Side-chain substitutions in a minibinder against an ArsR family regulator

Our target was an ArsR family DNA-binding transcriptional regulator from Pseudomonadota.

Target sequence: MDTRNAAVKLEALGNPTRLALYRALVKAGHGGLSVGECQQRLQIASSTLSFHLKALIHAGLVAQERQSRTLICRANYDVMNALVGFLVDECCVEEQC

Starting minibinder sequence: ARERMLELVRLLREKMAANPSPDEGFRAFLREVKEQGGDSPRDKMFLEFRSLILPFVKARRAQ

The two are predicted to dock like this:
């Protein structure tokens, strides 16, 4: 992950509501949350949630999948792990410097 | 808000560079973020960001 790619993702997380939404998805684990569950946890309007989810999906931080009649939102753990690696490992952390 | 996130990234990288090990660098970052944590929306964003990344950092250290 390069600096420009990381900046796009950090910009998407640079909103209090989107940051809280993303945290909820990360805490939900591999199974994610339905759109309704996201609304319930954040206590925000449907249109507001949709707007923020689109921003997180565009940044590559969230994926949506239809399971039967339900739309499931999931944090992309591989992307988030890569972002954290960019933040903490760039200075030769893997070599225990 | 995005400017605060970029400031957080700059602070994290500064602490990582200034300390002898990655663990000490990250702990220094978390300590400074906690001290800046107040009631303002900006300070709450710092705490939320800390809470977001902490599990991932812990998972990386466990490997």
């Amino acid at each position: 992950m390069d600096t420009r790619n990381a900046a796009v993702k950090l910009e998407a997380l640079g909103n209090p509501t989107r940051l809280a939404l993303y945290r909820a998805l990360v805490k939900a684990g591999h199974g994610g949350l339905s759109v309704g569950e996201c609304q319930q946890r954040l206590q925000i309007a449907s249109s507001t949630l949709s707007f923020h989810l689109k921003a997180l999906i565009h940044a590559g931080l969230v994926a949506q999948e239809r399971q039967s009649r339900t739309l499931i939102c999931r944090a992309n753990y591989d992307v988030m792990n890569a972002l954290v690696g960019f933040l903490v490992d760039e200075c030769c952390v893997e070599e225990q410097c | 808000a995005r400017e605060r996130m970029l400031e957080l990234v700059r602070l994290l990288r500064e602490k990582m560079a200034a300390n002898p090990s990655p663990d000490e660098g990250f702990r220094a970052f978390l300590r400074e973020v906690k001290e800046q944590g107040g009631d303002s929306p900006r300070d709450k964003m710092f705490l939320e960001f800390r809470s977001l990344i902490l599990p991932f950092v812990k998972a990386r250290r466990a490997q």

Every structure and effect described here came from a computer's prediction of the interface, and none was measured.

Let's begin with Arg60Lys, in the binder's third helix. The arginine lay against target Gly85 and formed a salt bridge with Asp89. This design underperformed the start in silico, and the binder could not be placed reliably. Lysine keeps the charge, so arginine's longer reach may have mattered in this arrangement.

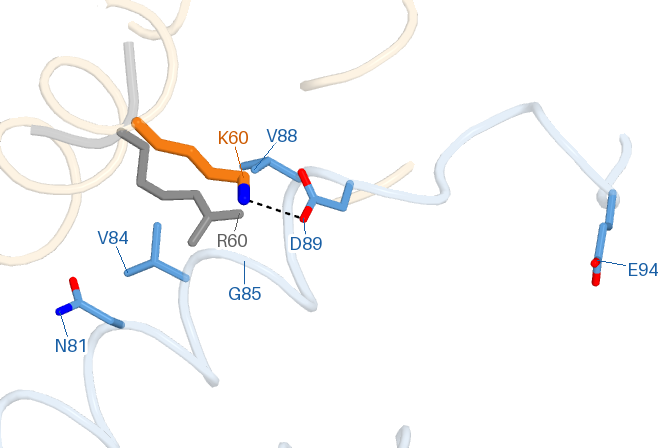
Binder Arg60Lys, with the old side chain in gray, the new one in orange, and target residues including Gly85 and Asp89 in blue. In every panel, a dashed line is a polar contact in that particular model; some don't hold up in repeat predictions, and the text doesn't count them.

In the first helix, binder Arg13 rested on target Phe86 and paired with Glu90. With Arg13Met, predicted affinity fell below that of the start. No dependable pose emerged, but methionine is uncharged, so the missing salt bridge was a plausible cause.

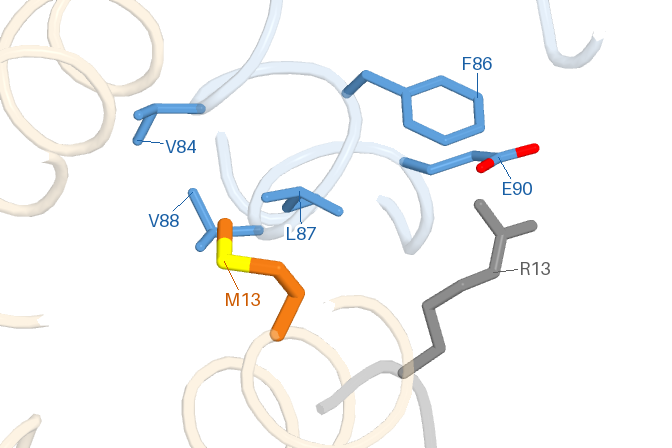
Binder Arg13Met, overlaid on the earlier pose beside target Phe86 and Glu90.

Next came Phe49Val, replacing a ring in the binder's third helix that leaned on target Leu10. Predicted binding was essentially unchanged, and the substitution was not kept. Valine only grazed target Leu10, Leu13 and Leu19. Binder Phe46 now covered Leu10 and binder Arg42 paired with target Glu11, perhaps offsetting the packing lost here and elsewhere.

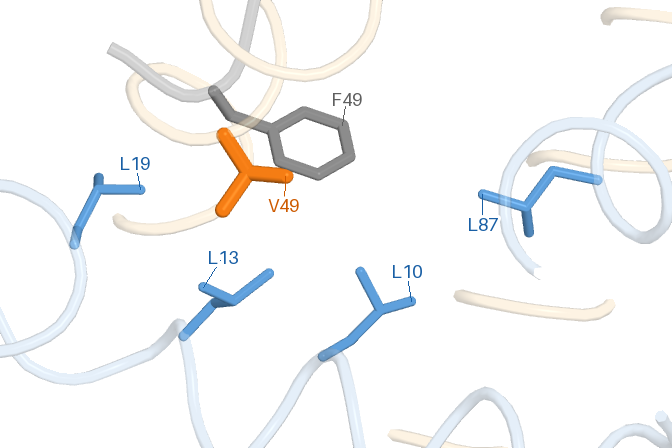
Binder Phe49Val among target Leu10, Leu13, Leu19 and Leu87.

Arg13Ser returned to the binder arginine that met target Phe86 and Glu90. It was predicted to diminish binding relative to the start, and its contacts were uncertain. Serine, like methionine, lacks a positive charge, which suggested that the starting interface benefited from one here.

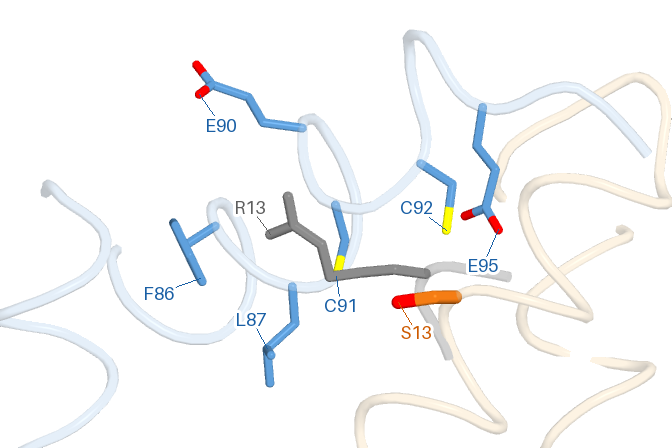
Binder Arg13Ser near target Phe86, Leu87 and Glu90.

Now consider Phe56Glu. This ring in the binder's third helix sat among target Val26, Tyr77, Met80, Asn81 and Val84. The design fared worse than the start in silico and gave no trustworthy pose. Putting a carboxylate into such a largely hydrophobic patch was probably costly.

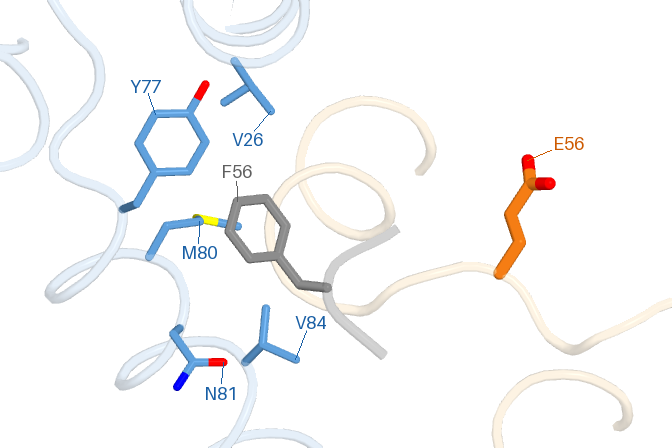
Binder Phe56Glu, overlaid on the earlier pose with target Val26, Tyr77, Met80 and Val84.

Leu12Ala and Phe56Ile came together. Binder Leu12, in the first helix, touched target Leu87, while Phe56 filled the patch around target Met80. Predicted affinity dropped against the start, and the binder's placement was unresolved. Both substitutions removed nonpolar surface, a likely cost, although we cannot separate their effects.

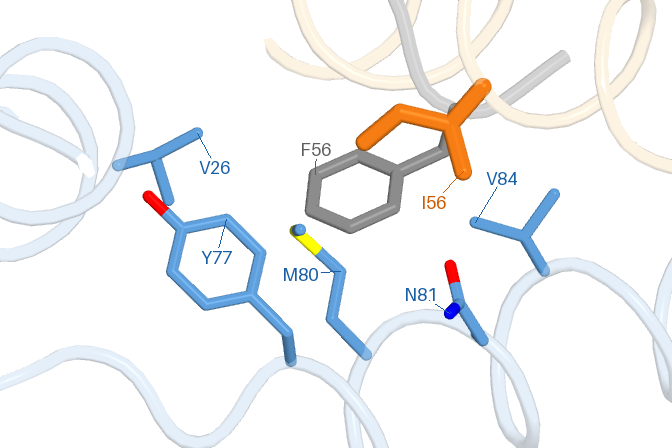
Binder Phe56Ile facing target Val26, Tyr77, Met80 and Val84.

Another design combined Glu48Trp with Arg60Tyr, both in the third helix. Binder Glu48 contacted target Leu19 and paired with Arg23, and binder Arg60 met target Gly85 and Asp89. The combination underperformed the start in silico. Its new contacts could not be established. Exchanging salt-bridging residues for bulky rings may have hurt at either site or both.

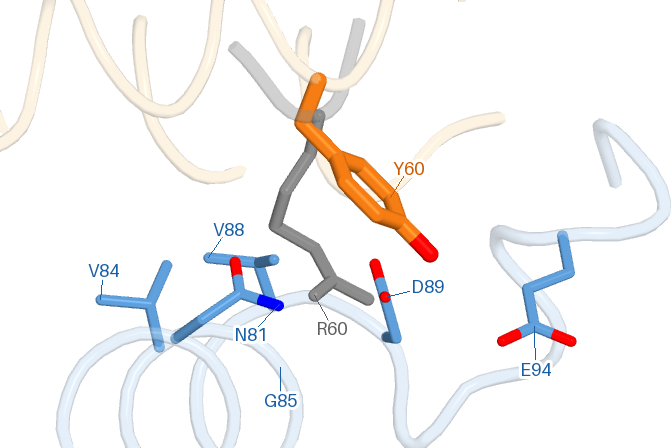
Binder Arg60Tyr, overlaid on the earlier pose near target Gly85 and Asp89.

What about Leu12Pro, at the binder leucine resting on target Leu87? Predicted binding was weaker than for the start, with no clear bound arrangement. Proline cannot donate a backbone hydrogen bond, so it may have disturbed the first helix as well as giving up leucine's packing.

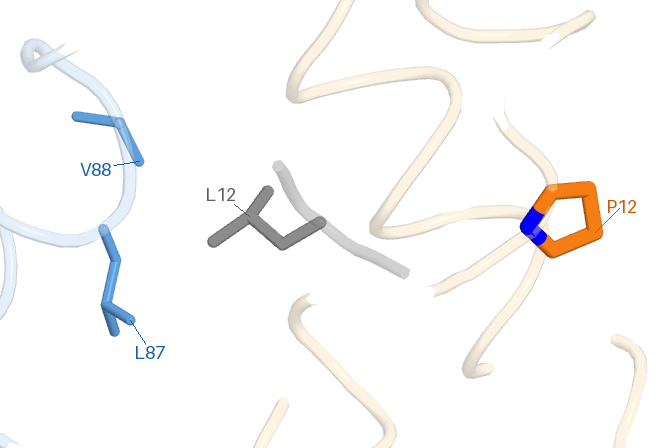
Binder Leu12Pro, overlaid on the earlier pose beside target Leu87 and Val88.

Ala1Tyr changed the binder's first residue, which sat in a loop and had no consistent contact with the target. Predicted affinity fell relative to the start. The complex was poorly defined, and the contacts offered no explanation.

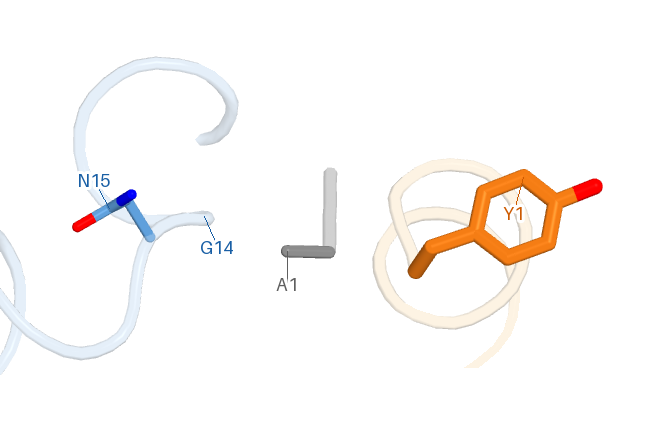
Binder Ala1Tyr, overlaid on the earlier pose near target Gly14 and Asn15.

With Phe56Val, we came back to the binder ring lying between target Val26, Met80, Val84 and their neighbors. This design trailed the start in silico and could not be positioned with confidence. Valine is hydrophobic but small. Taken with the glutamate and isoleucine designs, the result suggested that this patch favored a large nonpolar side chain.

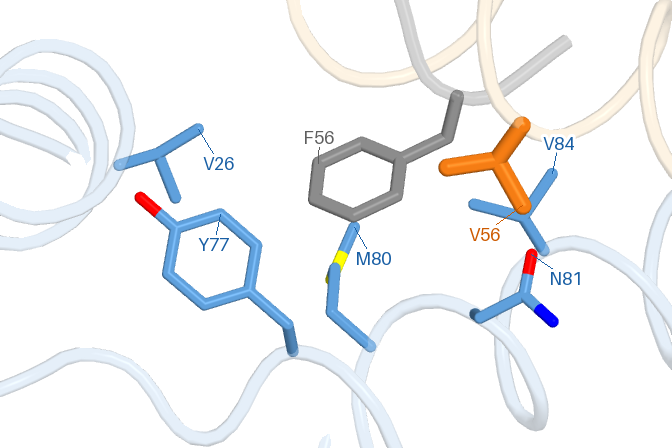
Binder Phe56Val, overlaid on the earlier pose with target Val26, Met80 and Val84.

One helical turn away, binder Ile53 packed against target Met80 and Val84. Ile53Tyr was predicted to diminish binding, so the start remained the best design so far. Where the tyrosine would sit was unclear, but its larger, hydroxyl-bearing ring may have crowded the site.

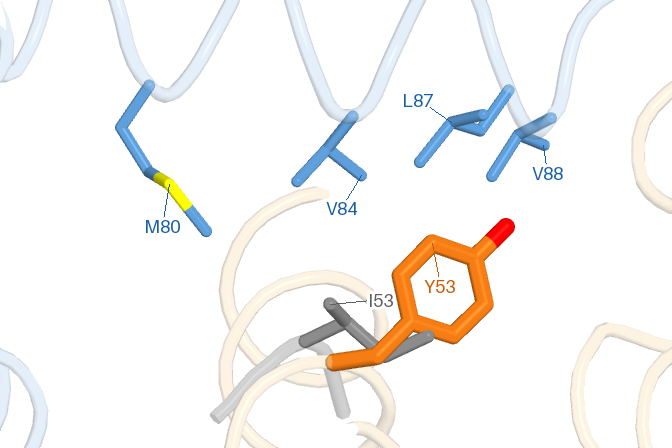
Binder Ile53Tyr beside target Met80, Val84, Leu87 and Val88.

Arg2Ser altered the binder's opening loop, where the arginine formed a salt bridge with target Glu11. Predicted affinity rose sharply, and this became the best design so far. Serine hydrogen-bonded to the same glutamate, while binder Ala1 gained packing against target Val8, and binder Val9 against target Ala6. The shorter side chain probably let this end of the binder settle closer to the target helix while keeping a polar partner for Glu11.

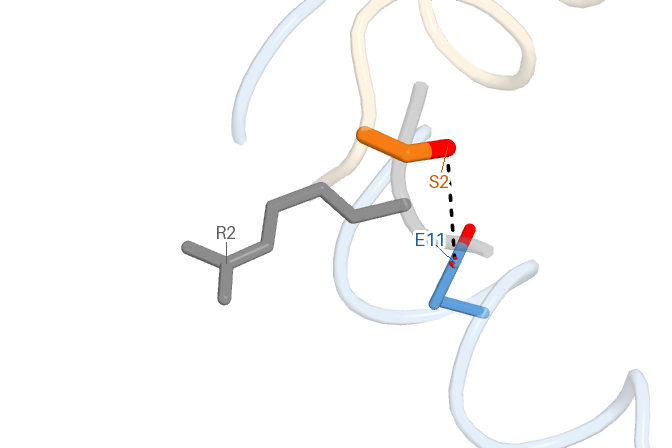
Binder Arg2Ser at target Glu11, with the old binder overlaid on the new pose.

With Ser2 carried forward, the next substitution was Glu48Val. Here the binder's glutamate lay against target Leu19, and its backbone hydrogen-bonded to target Arg23. The design outperformed the best design so far by a wide margin in silico, and Val48 was kept. Valine packed against target Leu10 and Leu13, and a nonpolar side chain likely suited those leucines better than a charge would. Distant contacts changed too: binder Pro22 reached target Val88 and Cys91, and binder Met16 made a backbone-to-backbone hydrogen bond with Cys91, while contacts with target Ala6, Gly14 and Leu87 were lost. The whole binder seemed to have shifted.

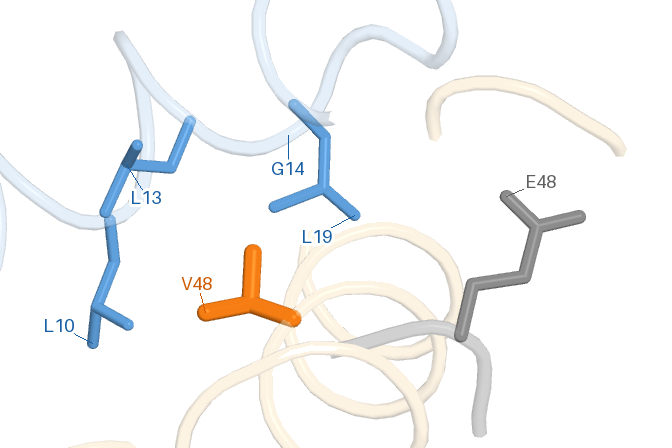
Binder Glu48Val among target Leu10, Leu13 and Leu19, with the old binder overlaid on the new pose.

On that background came Met16Leu, at the first-helix methionine that touched target Val88 and bonded to the backbone of Cys91. Predicted affinity held about level, so methionine stayed. Leucine contacted target Leu87 and Val88, and binder Arg13 gained packing on Leu87, but binder Leu12 and Pro22 lost their contacts. The gains and losses may simply have balanced.

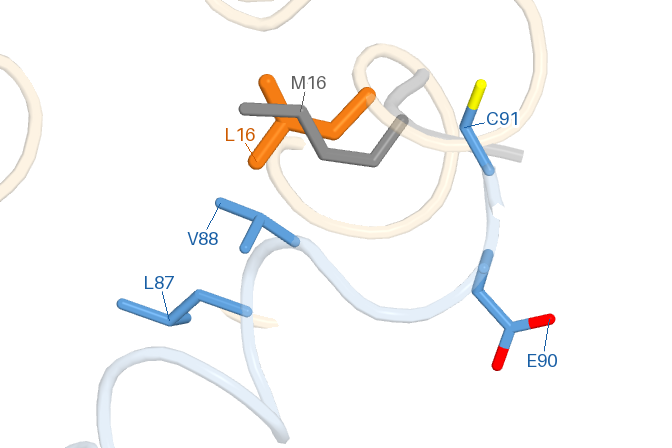
Binder Met16Leu near target Leu87, Val88 and Cys91.

Ser51Tyr and Val57Leu were then paired in the third helix. Binder Ser51 touched target Leu19 and hydrogen-bonded through its backbone to Arg23, while binder Val57 only brushed target Val84 and Val88. In silico, the design roughly matched the best design so far, and neither substitution was retained. Tyrosine kept the backbone bond, which needs no particular side chain, and leucine packed against Val84. Binder Arg13 switched its salt bridge from target Glu90 to Asp89. Apparently contacts were traded with little net benefit.

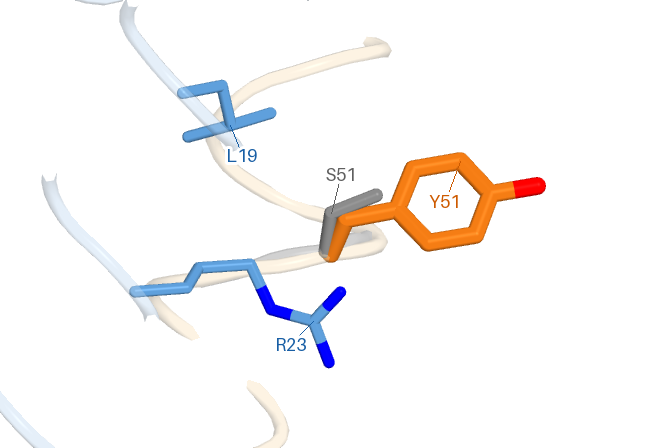
Binder Ser51Tyr beside target Leu19 and Arg23.

Now take Glu14Arg with Arg60Lys. Binder Glu14, in the first helix, had no steady target partner, and binder Arg60 by this point only skimmed target Asn81, Val84 and Asp89. The pair was predicted to boost binding, and both were carried forward in the new best design so far. Arg14 lightly touched target Cys97, and Lys60 hydrogen-bonded to target Asn81. Binder Arg61 paired with target Asp89 and binder Ala17 met target Cys91, although other Cys91 contacts and the bridge from binder Arg13 to target Glu90 disappeared. Remember that Arg60Lys alone had underperformed in the starting design, where the arginine held a salt bridge. Here it had no such bridge to lose, which may explain the difference, but neither substitution can be credited alone.

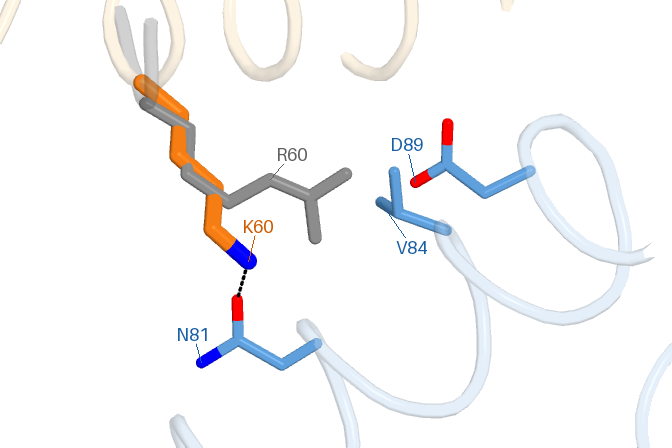
Binder Arg60Lys with target Asn81, Val84 and Asp89.

Val48Glu put glutamate back where the binder's valine lay against target Leu10 and Leu13. Predicted affinity fell steeply from the best design so far, and valine stayed. Glutamate returned to target Leu19, with its backbone bonded to Arg23, while binder Ala17, Pro22 and Lys44 lost their packing on target Cys91, Val88 and Gly14, respectively. New contacts elsewhere evidently did not compensate. Seen in both directions, this exchange supported the idea that a nonpolar residue here seated the binder on the target's leucines.

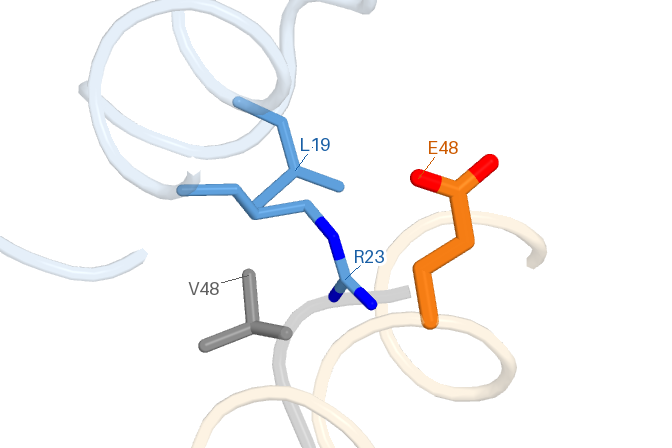
Binder Val48Glu near target Leu19 and Arg23, with the old binder overlaid on the new pose.

Arg50Phe came with Lys60Arg, both in the third helix. Binder Arg50 had no lasting target contact, and binder Lys60 hydrogen-bonded to target Asn81. This design greatly underperformed the best design so far in silico. Phenylalanine scarcely reached target Leu10 and Leu87, while Arg60 regained target Gly85 and the salt bridge with Asp89. Binder Ala17, Pro22 and Lys44 again lost their packing, suggesting a slide toward the earlier arrangement. Either substitution, or both, could have been responsible.

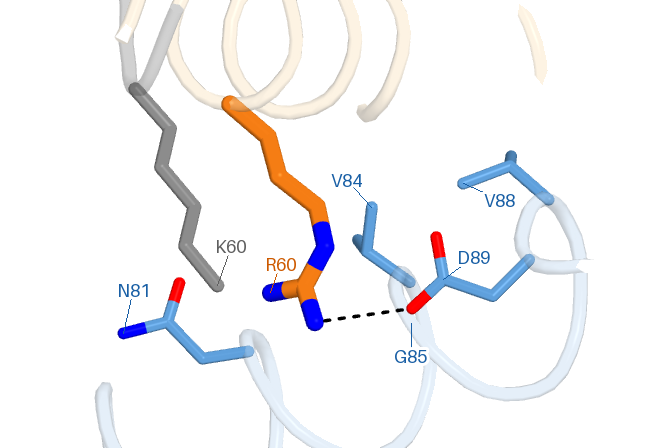
Binder Lys60Arg near target Asn81, Gly85 and Asp89, with the old binder overlaid on the new pose.

So the best design overall carried Arg2Ser, Glu14Arg, Glu48Val and Arg60Lys. It far outperformed the start in silico, and its interface was modelled with confidence.

Its sequence was: ASERMLELVRLLRRKMAANPSPDEGFRAFLREVKEQGGDSPRDKMFLVFRSLILPFVKAKRAQ

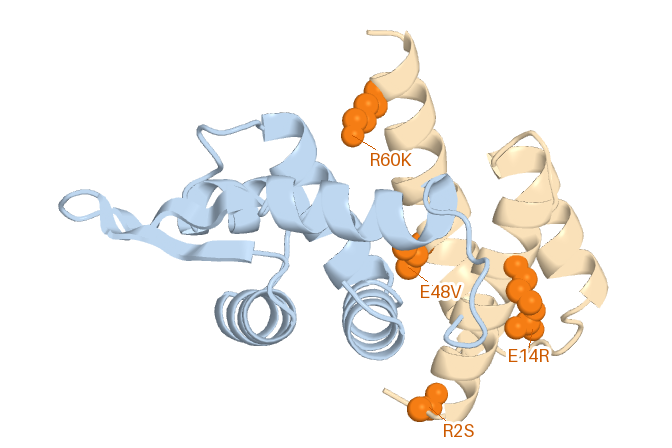
The whole final complex, with the target in pale blue, the binder in pale orange and side chains that differ from the start as orange spheres.

What, then, did this target want from a binder? The predictions favored a hydrophobic face on the third helix. That meant a compact nonpolar residue at binder position 48 against target Leu10 and Leu13, isoleucine at 53 against target Val84, and a large ring at 56 against target Val26, Met80 and Val84. Binder Leu52, never varied, sat between them on target Leu13, Leu19, Tyr22 and Met80. From the first helix, binder Leu12, Arg13 and Met16 covered target Phe86 through Val88. Binder positions 16, 49, 51 and 57 tolerated the alternatives tried.

At the edges, the predictions favored a small hydrogen-bonding residue at binder position 2 for target Glu11. In the company of binder Arg14, they also favored lysine at 60 for target Asn81, with binder Arg61 taking target Asp89. They disfavored glutamate at binder positions 48 and 56, smaller side chains at 56, proline at 12, tyrosine at 1 or 53, and methionine or serine at 13, though most of these were tried only in the starting design. Above all, salt bridges alone were a poor guide: the predictions favored polar contacts that fitted around well-seated hydrophobic packing.